# Fitting a minibinder to a DUF4148 domain-containing protein

The surface that the binder covers on this DUF4148 domain-containing protein is mostly helical and rich in glutamine and arginine. Positively charged side chains gather toward one end, while a loop presents a proline and a leucine at the other.

Target sequence: MKTSLIAAAALALVTSAAMAQTPAAPAAPVTAQSTVQRDVNQQQRIENGLQSGKITTREAGLLERDEAKVDKLQAKDLKDGKLSAGERRELRAAQNQASRDIKTAENNGVNGNPLSASSQRMQADVQRNVNQEKRIENGLQTGALTKREAGRLEAGQAHVDRTEARAAADGHVSAGEQKHVQRAENQQSARIHRAKTHGTTAG

The binder is an 85-residue miniprotein that meets this surface with its first two helices.

Starting binder sequence: MDVLDEFKEEAIKAFEEYKDSPDSEEFGDANLSLFKVLVRSKKMLKEAGDEEMAKKAESNAKLLFEMAKEVNGGIYVKDFEEVLQ

This is the structural model for those sequences.
């Protein structure tokens, strides 16, 4: 029942202003910006699942492995600032698979405890993923980031996602693992900032 | 030390590191994330009947909101208010 919601959410996040004027066909072309908007939506779905308990901490880790694969493909495919037809197809397929895996985790009847320390830590980590993908999407939308720069930043997102996946692999995120994840998040946050300001921040 | 104390410490570190940054986007990234988790955790803790931890989560959330007022003339206050609905 939520396939149209996922597509609508992705279109709304990428093309909010454009959707307000004339609805486009649901099969709008895959662009650098639209793939980042899907990353935002998918990270938000993972966080929502952690908060509701529908997605366990371990499941969130597995889903972040899927997200890391998507981010890595974005980095590869945007290396020259262009997406070929084949690259658009492979990104669509990877994001569709990640979306199906999220839906499966949300609906498989295995519930986590959103108040556990591990879930709370993972919720904070995934919220930062959402924030950082939004910052990248905004950079593409405003022109603060080139497509090539966004691709490099998605390589950083892949590293963060993979770090989270490792931390959550056994269903437990220790305080030490959380510090490691947060260091990766802080480094990526700084990379996004520098890319969007092109080193204009006073030092 | 519980996870709420851990989040408070991380929020203070981010505030001290970024409060003087001209655009402070890194502050918004770090502290808004913790604020969202704290606000939702407070609601869930109250629903679960854990009033002591709910008050702690609320106290921590109020501290983060005060920090947001002090950064860059309050540029992020609107974003924090949106979390409160």

All structures and binding outcomes here are computed predictions, and none comes from an experiment. Each step edits the binder and is compared with the parent sequence, meaning the best design so far.

## The edge near the target's R128 and H193

What does A30I do on helix 2, where the binder's alanine only grazes the target's R128? The edit is predicted to strengthen binding and enters the parent sequence. Isoleucine rests against R128, and the binder's E26 gains a hydrogen bond to the target's H193. Arginine's carbon stem can host a nonpolar neighbor, but the benefit could come from the nearby adjustment as much as from the added bulk.

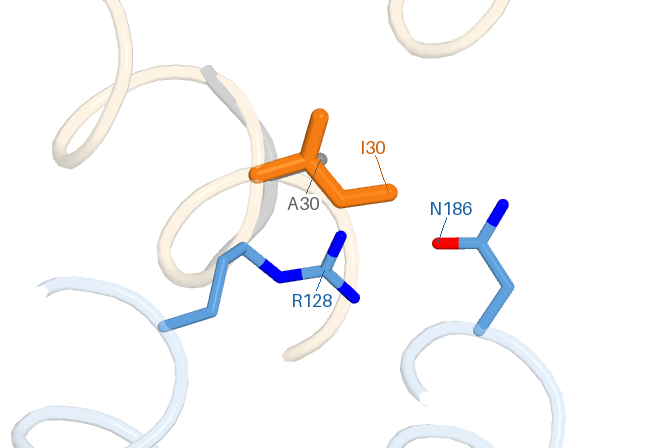
A30I beside the target's R128 and N186, with the old side chain in gray, the new one in orange and target residues in blue. In every panel, a dashed line is a polar contact in that particular model; the text goes by what most predictions agree on, which may be fewer bonds.

How does E26F fare, replacing a glutamate that lies against the target's S189 and H193 and hydrogen-bonds to the latter? It is disfavored by the calculation, so E26 stays. The ring contacts the target's S189, A190 and H193 but cannot keep the hydrogen bond, and the binder's D29 loses its bond to the target's Q132. The added contact probably fails to repay these polar losses.

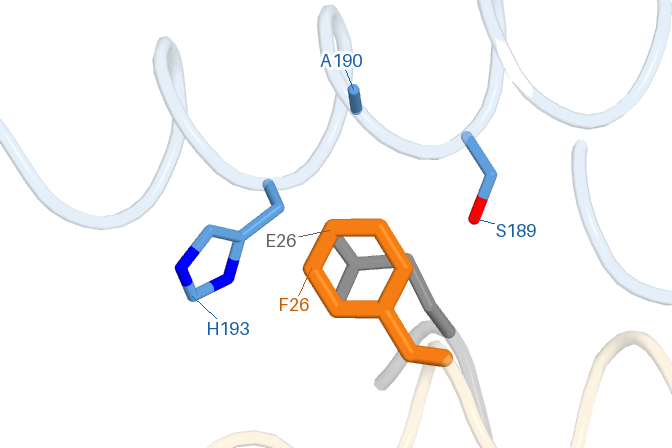
E26F with the target's S189, A190 and H193.

## The central helix and its charged flanks

On helix 1, the binder's F7 sits against the target's Q120 and A124, so what follows from F7V? The edit is predicted to destabilize the complex greatly and is dropped. Valine makes no lasting contact with the target. Alanine leaves room on a helix surface for a large partner, and valine is likely too short to reach into that space.

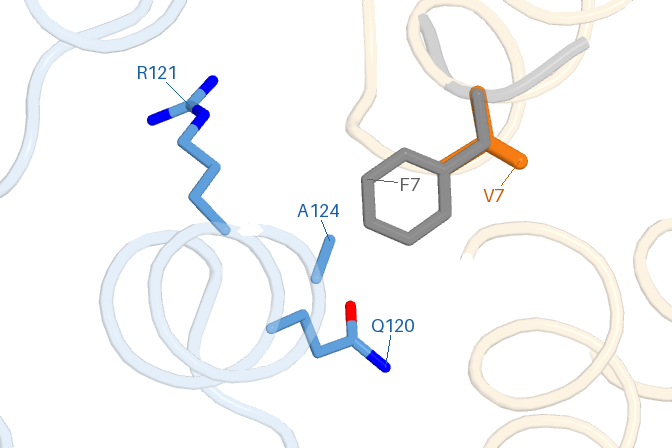
F7V with the target's Q120, R121 and A124.

What comes of D23E/E25D, which changes the lengths of two acidic side chains? The binder's loop residue D23 brushes the target's H193, while E25 on helix 2 forms salt bridges with the target's R135 and K196. The pair comes out far behind in the prediction and is not kept. E23 finds no steady partner, D25 reaches R135 but not K196, and the binder's E26 loses its contact with S189 and its bond to H193. Shorter reach at position 25 is a plausible cause, though neither edit is tested alone.

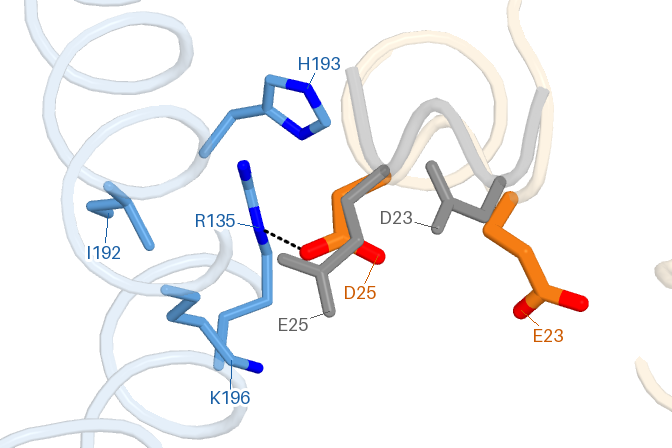
D23E/E25D with the target's R135, H193 and K196.

How does the middle of helix 2 respond to V37F/R40Y? The binder's V37 nestles against the target's Q123 and A124, and R40 has a salt bridge to the target's E47 and a hydrogen bond to its Q51. The calculation strongly disfavors this step, leaving the parent sequence unchanged. The variant cannot be placed reliably, so its contacts offer no explanation. Crowding by the rings is one possibility.

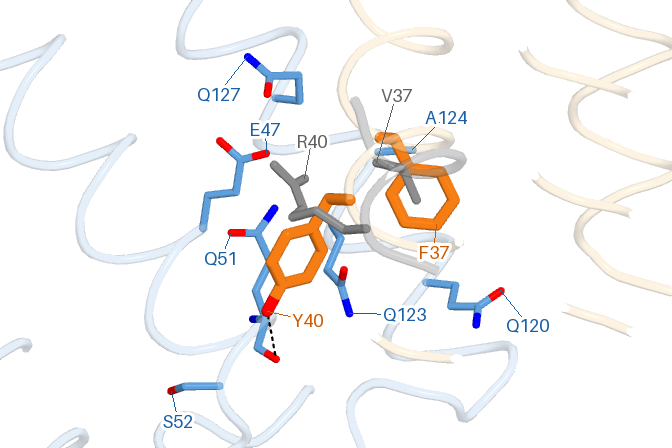
V37F/R40Y with the target's E47, Q51, Q123 and A124.

What is the effect of E26K/I30R, given that E26 contacts the target's S189 and H193 and I30 leans on its R128? Binding is predicted to weaken, and neither edit is retained. K26 only skims the target's S189 and A190. R30 contacts the target's R128 and N186, bringing its positive charge close to that of R128. Repulsion may contribute, along with the lost bond to H193.

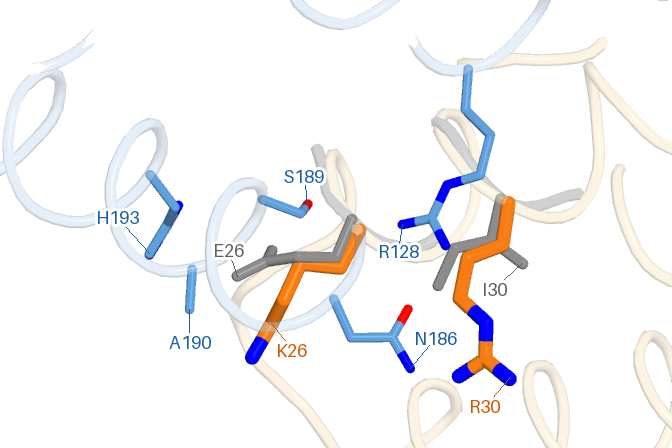
E26K/I30R with the target's R128, N186, S189, A190 and H193.

Where does E6R/I30L lead, when the binder's E6 forms a salt bridge with the target's R121 and I30 touches R128? The pair is predicted to be highly deleterious and is set aside. No trustworthy arrangement of the complex emerges. Reversing the charge opposite R121 seems a likelier cause than exchanging isoleucine for leucine, but the step does not separate them.

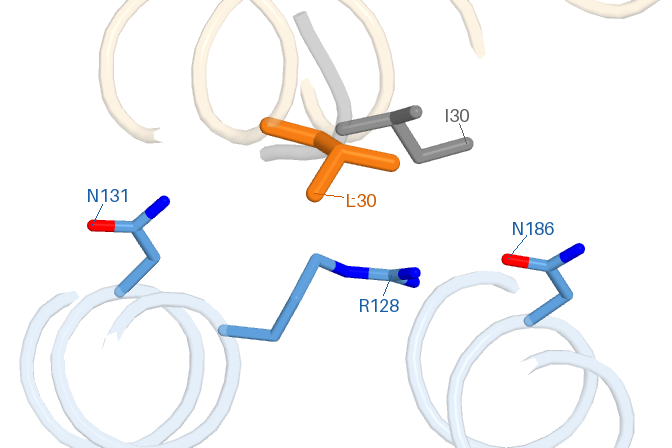
I30L, with the variant laid onto the parent sequence's pose, near the target's R128, N131 and N186.

## The target's loop and nearby glutamines

What happens with M44K/L45Y, farther along helix 2? The binder's M44 lies over the target's loop residues P114 and L115, and L45 also meets L115. This step is predicted to stabilize the complex, and both edits are carried forward. K44 keeps the loop contacts and also reaches the target's Q51, hydrogen-bonding to its backbone. Y45 stays on L115 and adds a hydrogen bond to the target's Q120. Each has a nonpolar body and a polar tip, which may suit a greasy patch with a polar border, although their separate contributions are unknown.

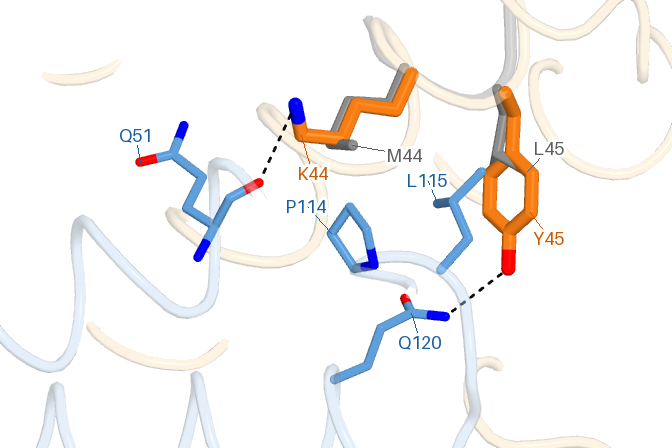
M44K/L45Y with the target's Q51, P114, L115 and Q120.

How does K36V/R40N compare with this parent sequence? The binder's K36 lies along the target's Q127, while R40 pairs with the target's E47 and touches its Q51. The variant comes out ahead in the prediction and becomes the parent sequence. V36 still meets Q127, and N40 gives up the salt bridge but hydrogen-bonds to the backbone of Q51. The binder's V37 gains contact with the target's Q120, while K44 no longer rests against Q51. Shorter, less flexible side chains may settle more easily here, though the credit belongs to the pair.

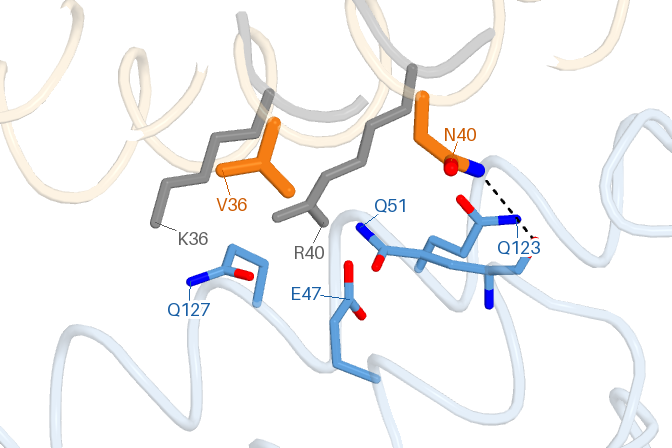
K36V/R40N with the target's E47, Q51, Q123 and Q127.

## The basic patch and its surroundings

What do the smaller side chains of E26S/I30G bring? In the current parent sequence, E26 contacts the target's S189 and H193 without the earlier hydrogen bond, and I30 only brushes the target's R128 and N186. The step is predicted to be neutral and is not adopted. S26 hydrogen-bonds to S189, and G30 hardly reaches R128. Elsewhere, the binder's D23 meets H193 and its S33 bonds to the backbone of the target's A124. These gains may offset whatever is lost.

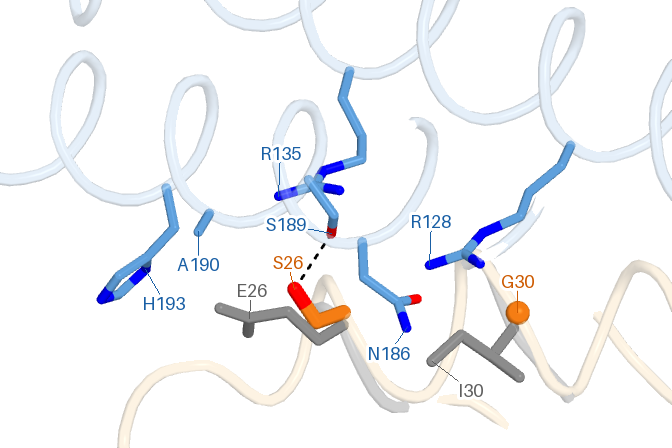
E26S/I30G with the target's R128, N186, S189 and H193.

What about E26W/S33A, with E26 against the target's S189 and H193 and S33 against its Q127 and R128? Predicted binding is about the same, and the parent sequence stands. W26 makes only glancing contact with the target's N186 and S189, A33 keeps the serine's partners, and the binder's I30 settles onto R128. Neither the glutamate's charge nor the serine's hydroxyl appears essential in this setting.

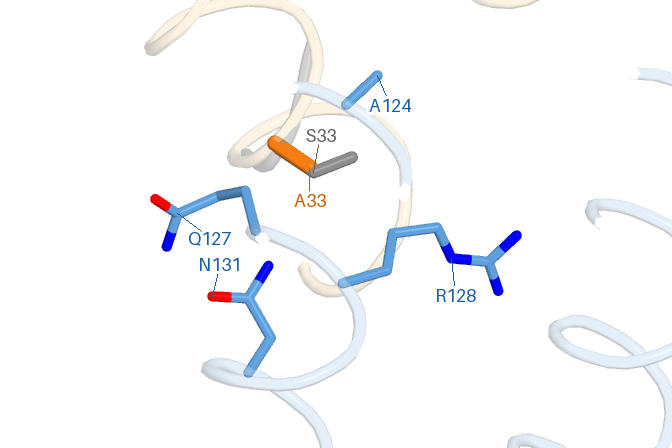
S33A with the target's A124, Q127, R128 and N131.

How does the interface take E25W/V37H? The binder's E25 is salt-bridged to the target's R135 and K196, and V37 sits among the target's Q120, Q123 and A124. The pair is predicted to weaken binding sharply and is discarded. W25 shifts to the target's S189, A190 and H193, bonding to the histidine, while H37 keeps the valine's neighbors and bonds to Q120. The binder's E26 loses contact with S189 and H193, and D29 loses a backbone hydrogen bond with the target's N131. The missing salt bridges probably matter, but histidine may also fit poorly in the valine's place.

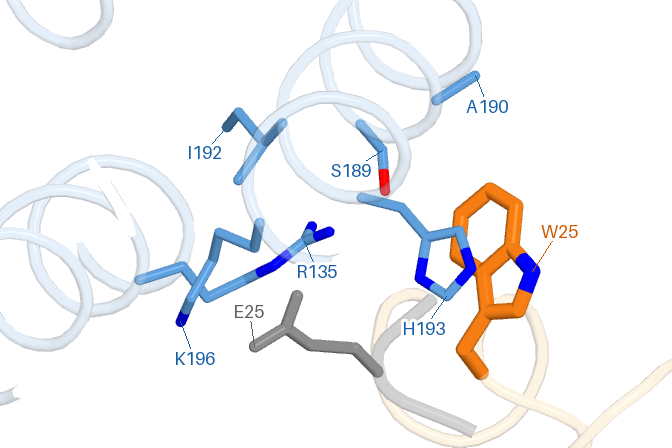
E25W with the target's R135, S189, A190, H193 and K196.

What does I30D change, putting an acid where isoleucine lightly touches the target's R128 and N186? The edit is predicted to be deleterious, so I30 remains. Aspartate contacts R128 and forms a salt bridge with it, so the contacts do not explain the result. Perhaps stripping water from the charge costs more than it returns, particularly as the binder's D29 already pairs with R128.

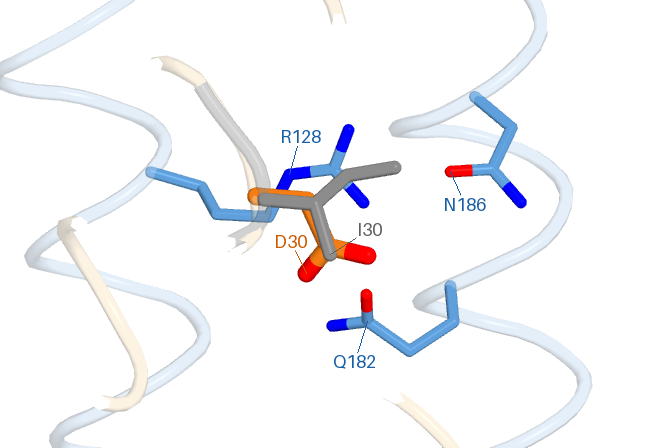
I30D with the target's R128, Q182 and N186.

And I30F, starting from the same light contact with the target's R128 and N186? It comes out about level in the prediction and is not taken up. The ring lies against R128, suggesting that closer contact at this spot is not enough to bring a benefit.

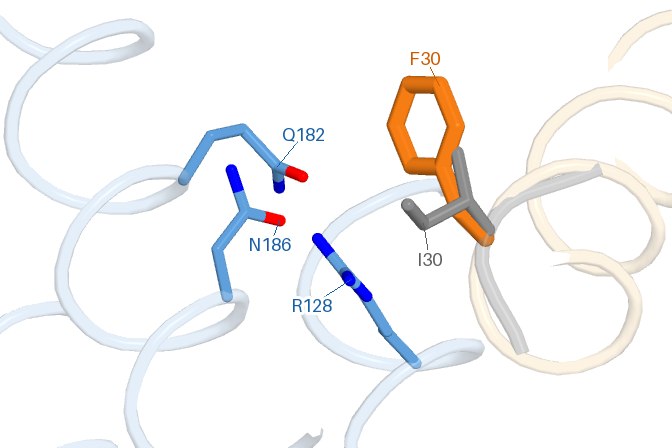
I30F with the target's R128, Q182 and N186.

What results from E25N/D29S? The binder's E25 pairs with the target's R135 and K196. Its D29 forms salt bridges with the target's R128 and R135, touches Q132, hydrogen-bonds to S189 and shares a backbone hydrogen bond with N131. The step is predicted to destabilize the complex, and both acids stay. N25 rests on the target's H193, S29 hydrogen-bonds only with R128, and the binder's E26 loses contact with S189 and H193. Neutral polar groups seem to be poor substitutes for acids facing this positive patch.

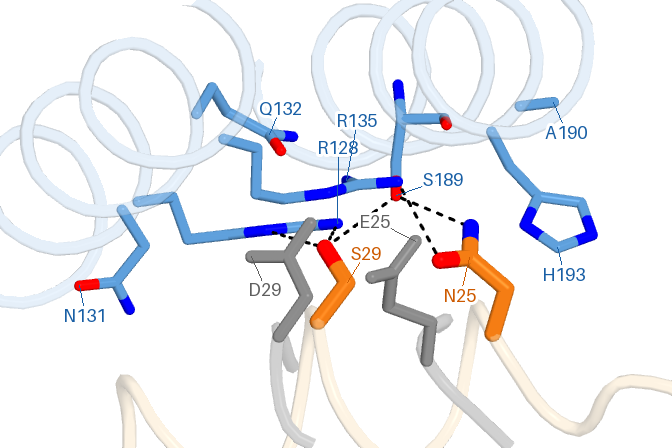
E25N/D29S with the target's R128, N131, Q132, R135, S189 and H193.

How does D29L fare alone, replacing the aspartate between the target's R128 and R135 with a nonpolar side chain of similar shape? It is disfavored by the calculation and left out. Leucine contacts the target's N131 and R135 but makes none of the aspartate's polar links. The binder's S33 gains a hydrogen bond to N131, while its E25 loses the bridge to K196 and its E26 parts from H193. The aspartate likely supplies charge pairing and helps position its neighbors.

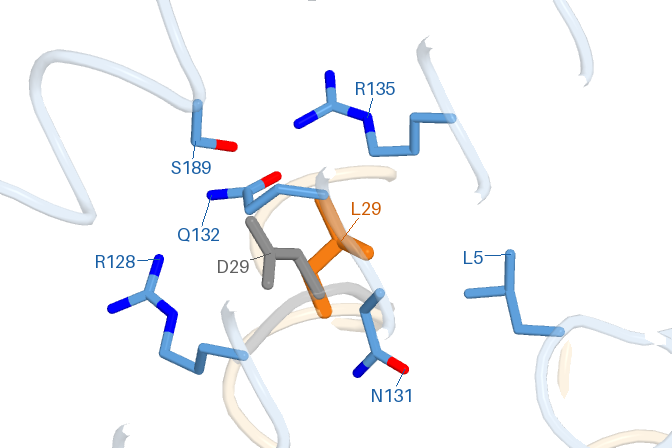
D29L with the target's R128, N131, Q132, R135 and S189.

What does I30Y do in place of the isoleucine that skims the target's R128 and N186? Its predicted effect is neutral, and the parent sequence is kept. Tyrosine lies against the target's R128 and Q182, while the binder's D23 and D29 gain close contact with the target's H193 and R135, respectively. As with phenylalanine, the extra contact appears to add little.

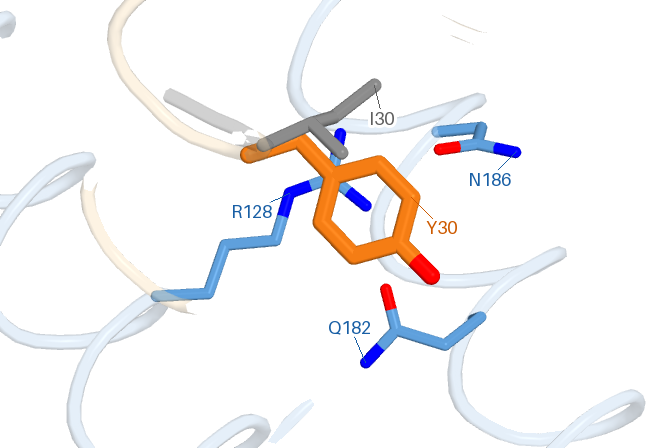
I30Y with the target's R128, Q182 and N186.

## The whole interface

The best design overall carries A30I/K36V/R40N/M44K/L45Y. It comes out far ahead of the starting binder in the prediction, and its interface is modelled with confidence.

Final binder sequence: MDVLDEFKEEAIKAFEEYKDSPDSEEFGDINLSLFVVLVNSKKKYKEAGDEEMAKKAESNAKLLFEMAKEVNGGIYVKDFEEVLQ

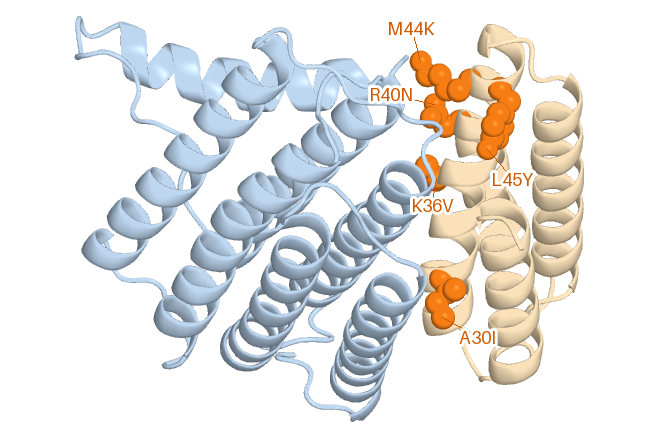
The whole final complex, with the target in pale blue, the binder in pale orange and the side chains that differ from the start as orange spheres.

The predictions favor a binder that meets the target's R128, R135 and K196 with acids: a glutamate at position 25, apparently for its reach, and an aspartate at 29. Near the target's Q120 and A124, they favor a large hydrophobic side chain at binder position 7, as in F7. The binder's compact V37 and its E6, opposite the target's R121, also look worth keeping, although each is changed only alongside another edit.

Toward the target's loop, the favored binder residues come in pairs. V36 and N40 offer short side chains to the target's Q127 and Q51, with the asparagine bonding to backbone. K44 and Y45 cover the loop with their nonpolar portions, and the tyrosine also bonds to the target's Q120.

Binder positions 26 and 30 look more tolerant. At 30, isoleucine is favored over alanine and aromatic rings do about as well as isoleucine, yet glycine paired with E26S is also neutral, so size alone is no guide. The calculations argue against charge at 30, phenylalanine in place of a hydrogen-bonded E26, shrinking F7, and shortening or neutralizing the acids that face the basic patch. On the evidence of paired edits, they also advise against a positive charge at 6 or a ring at 37.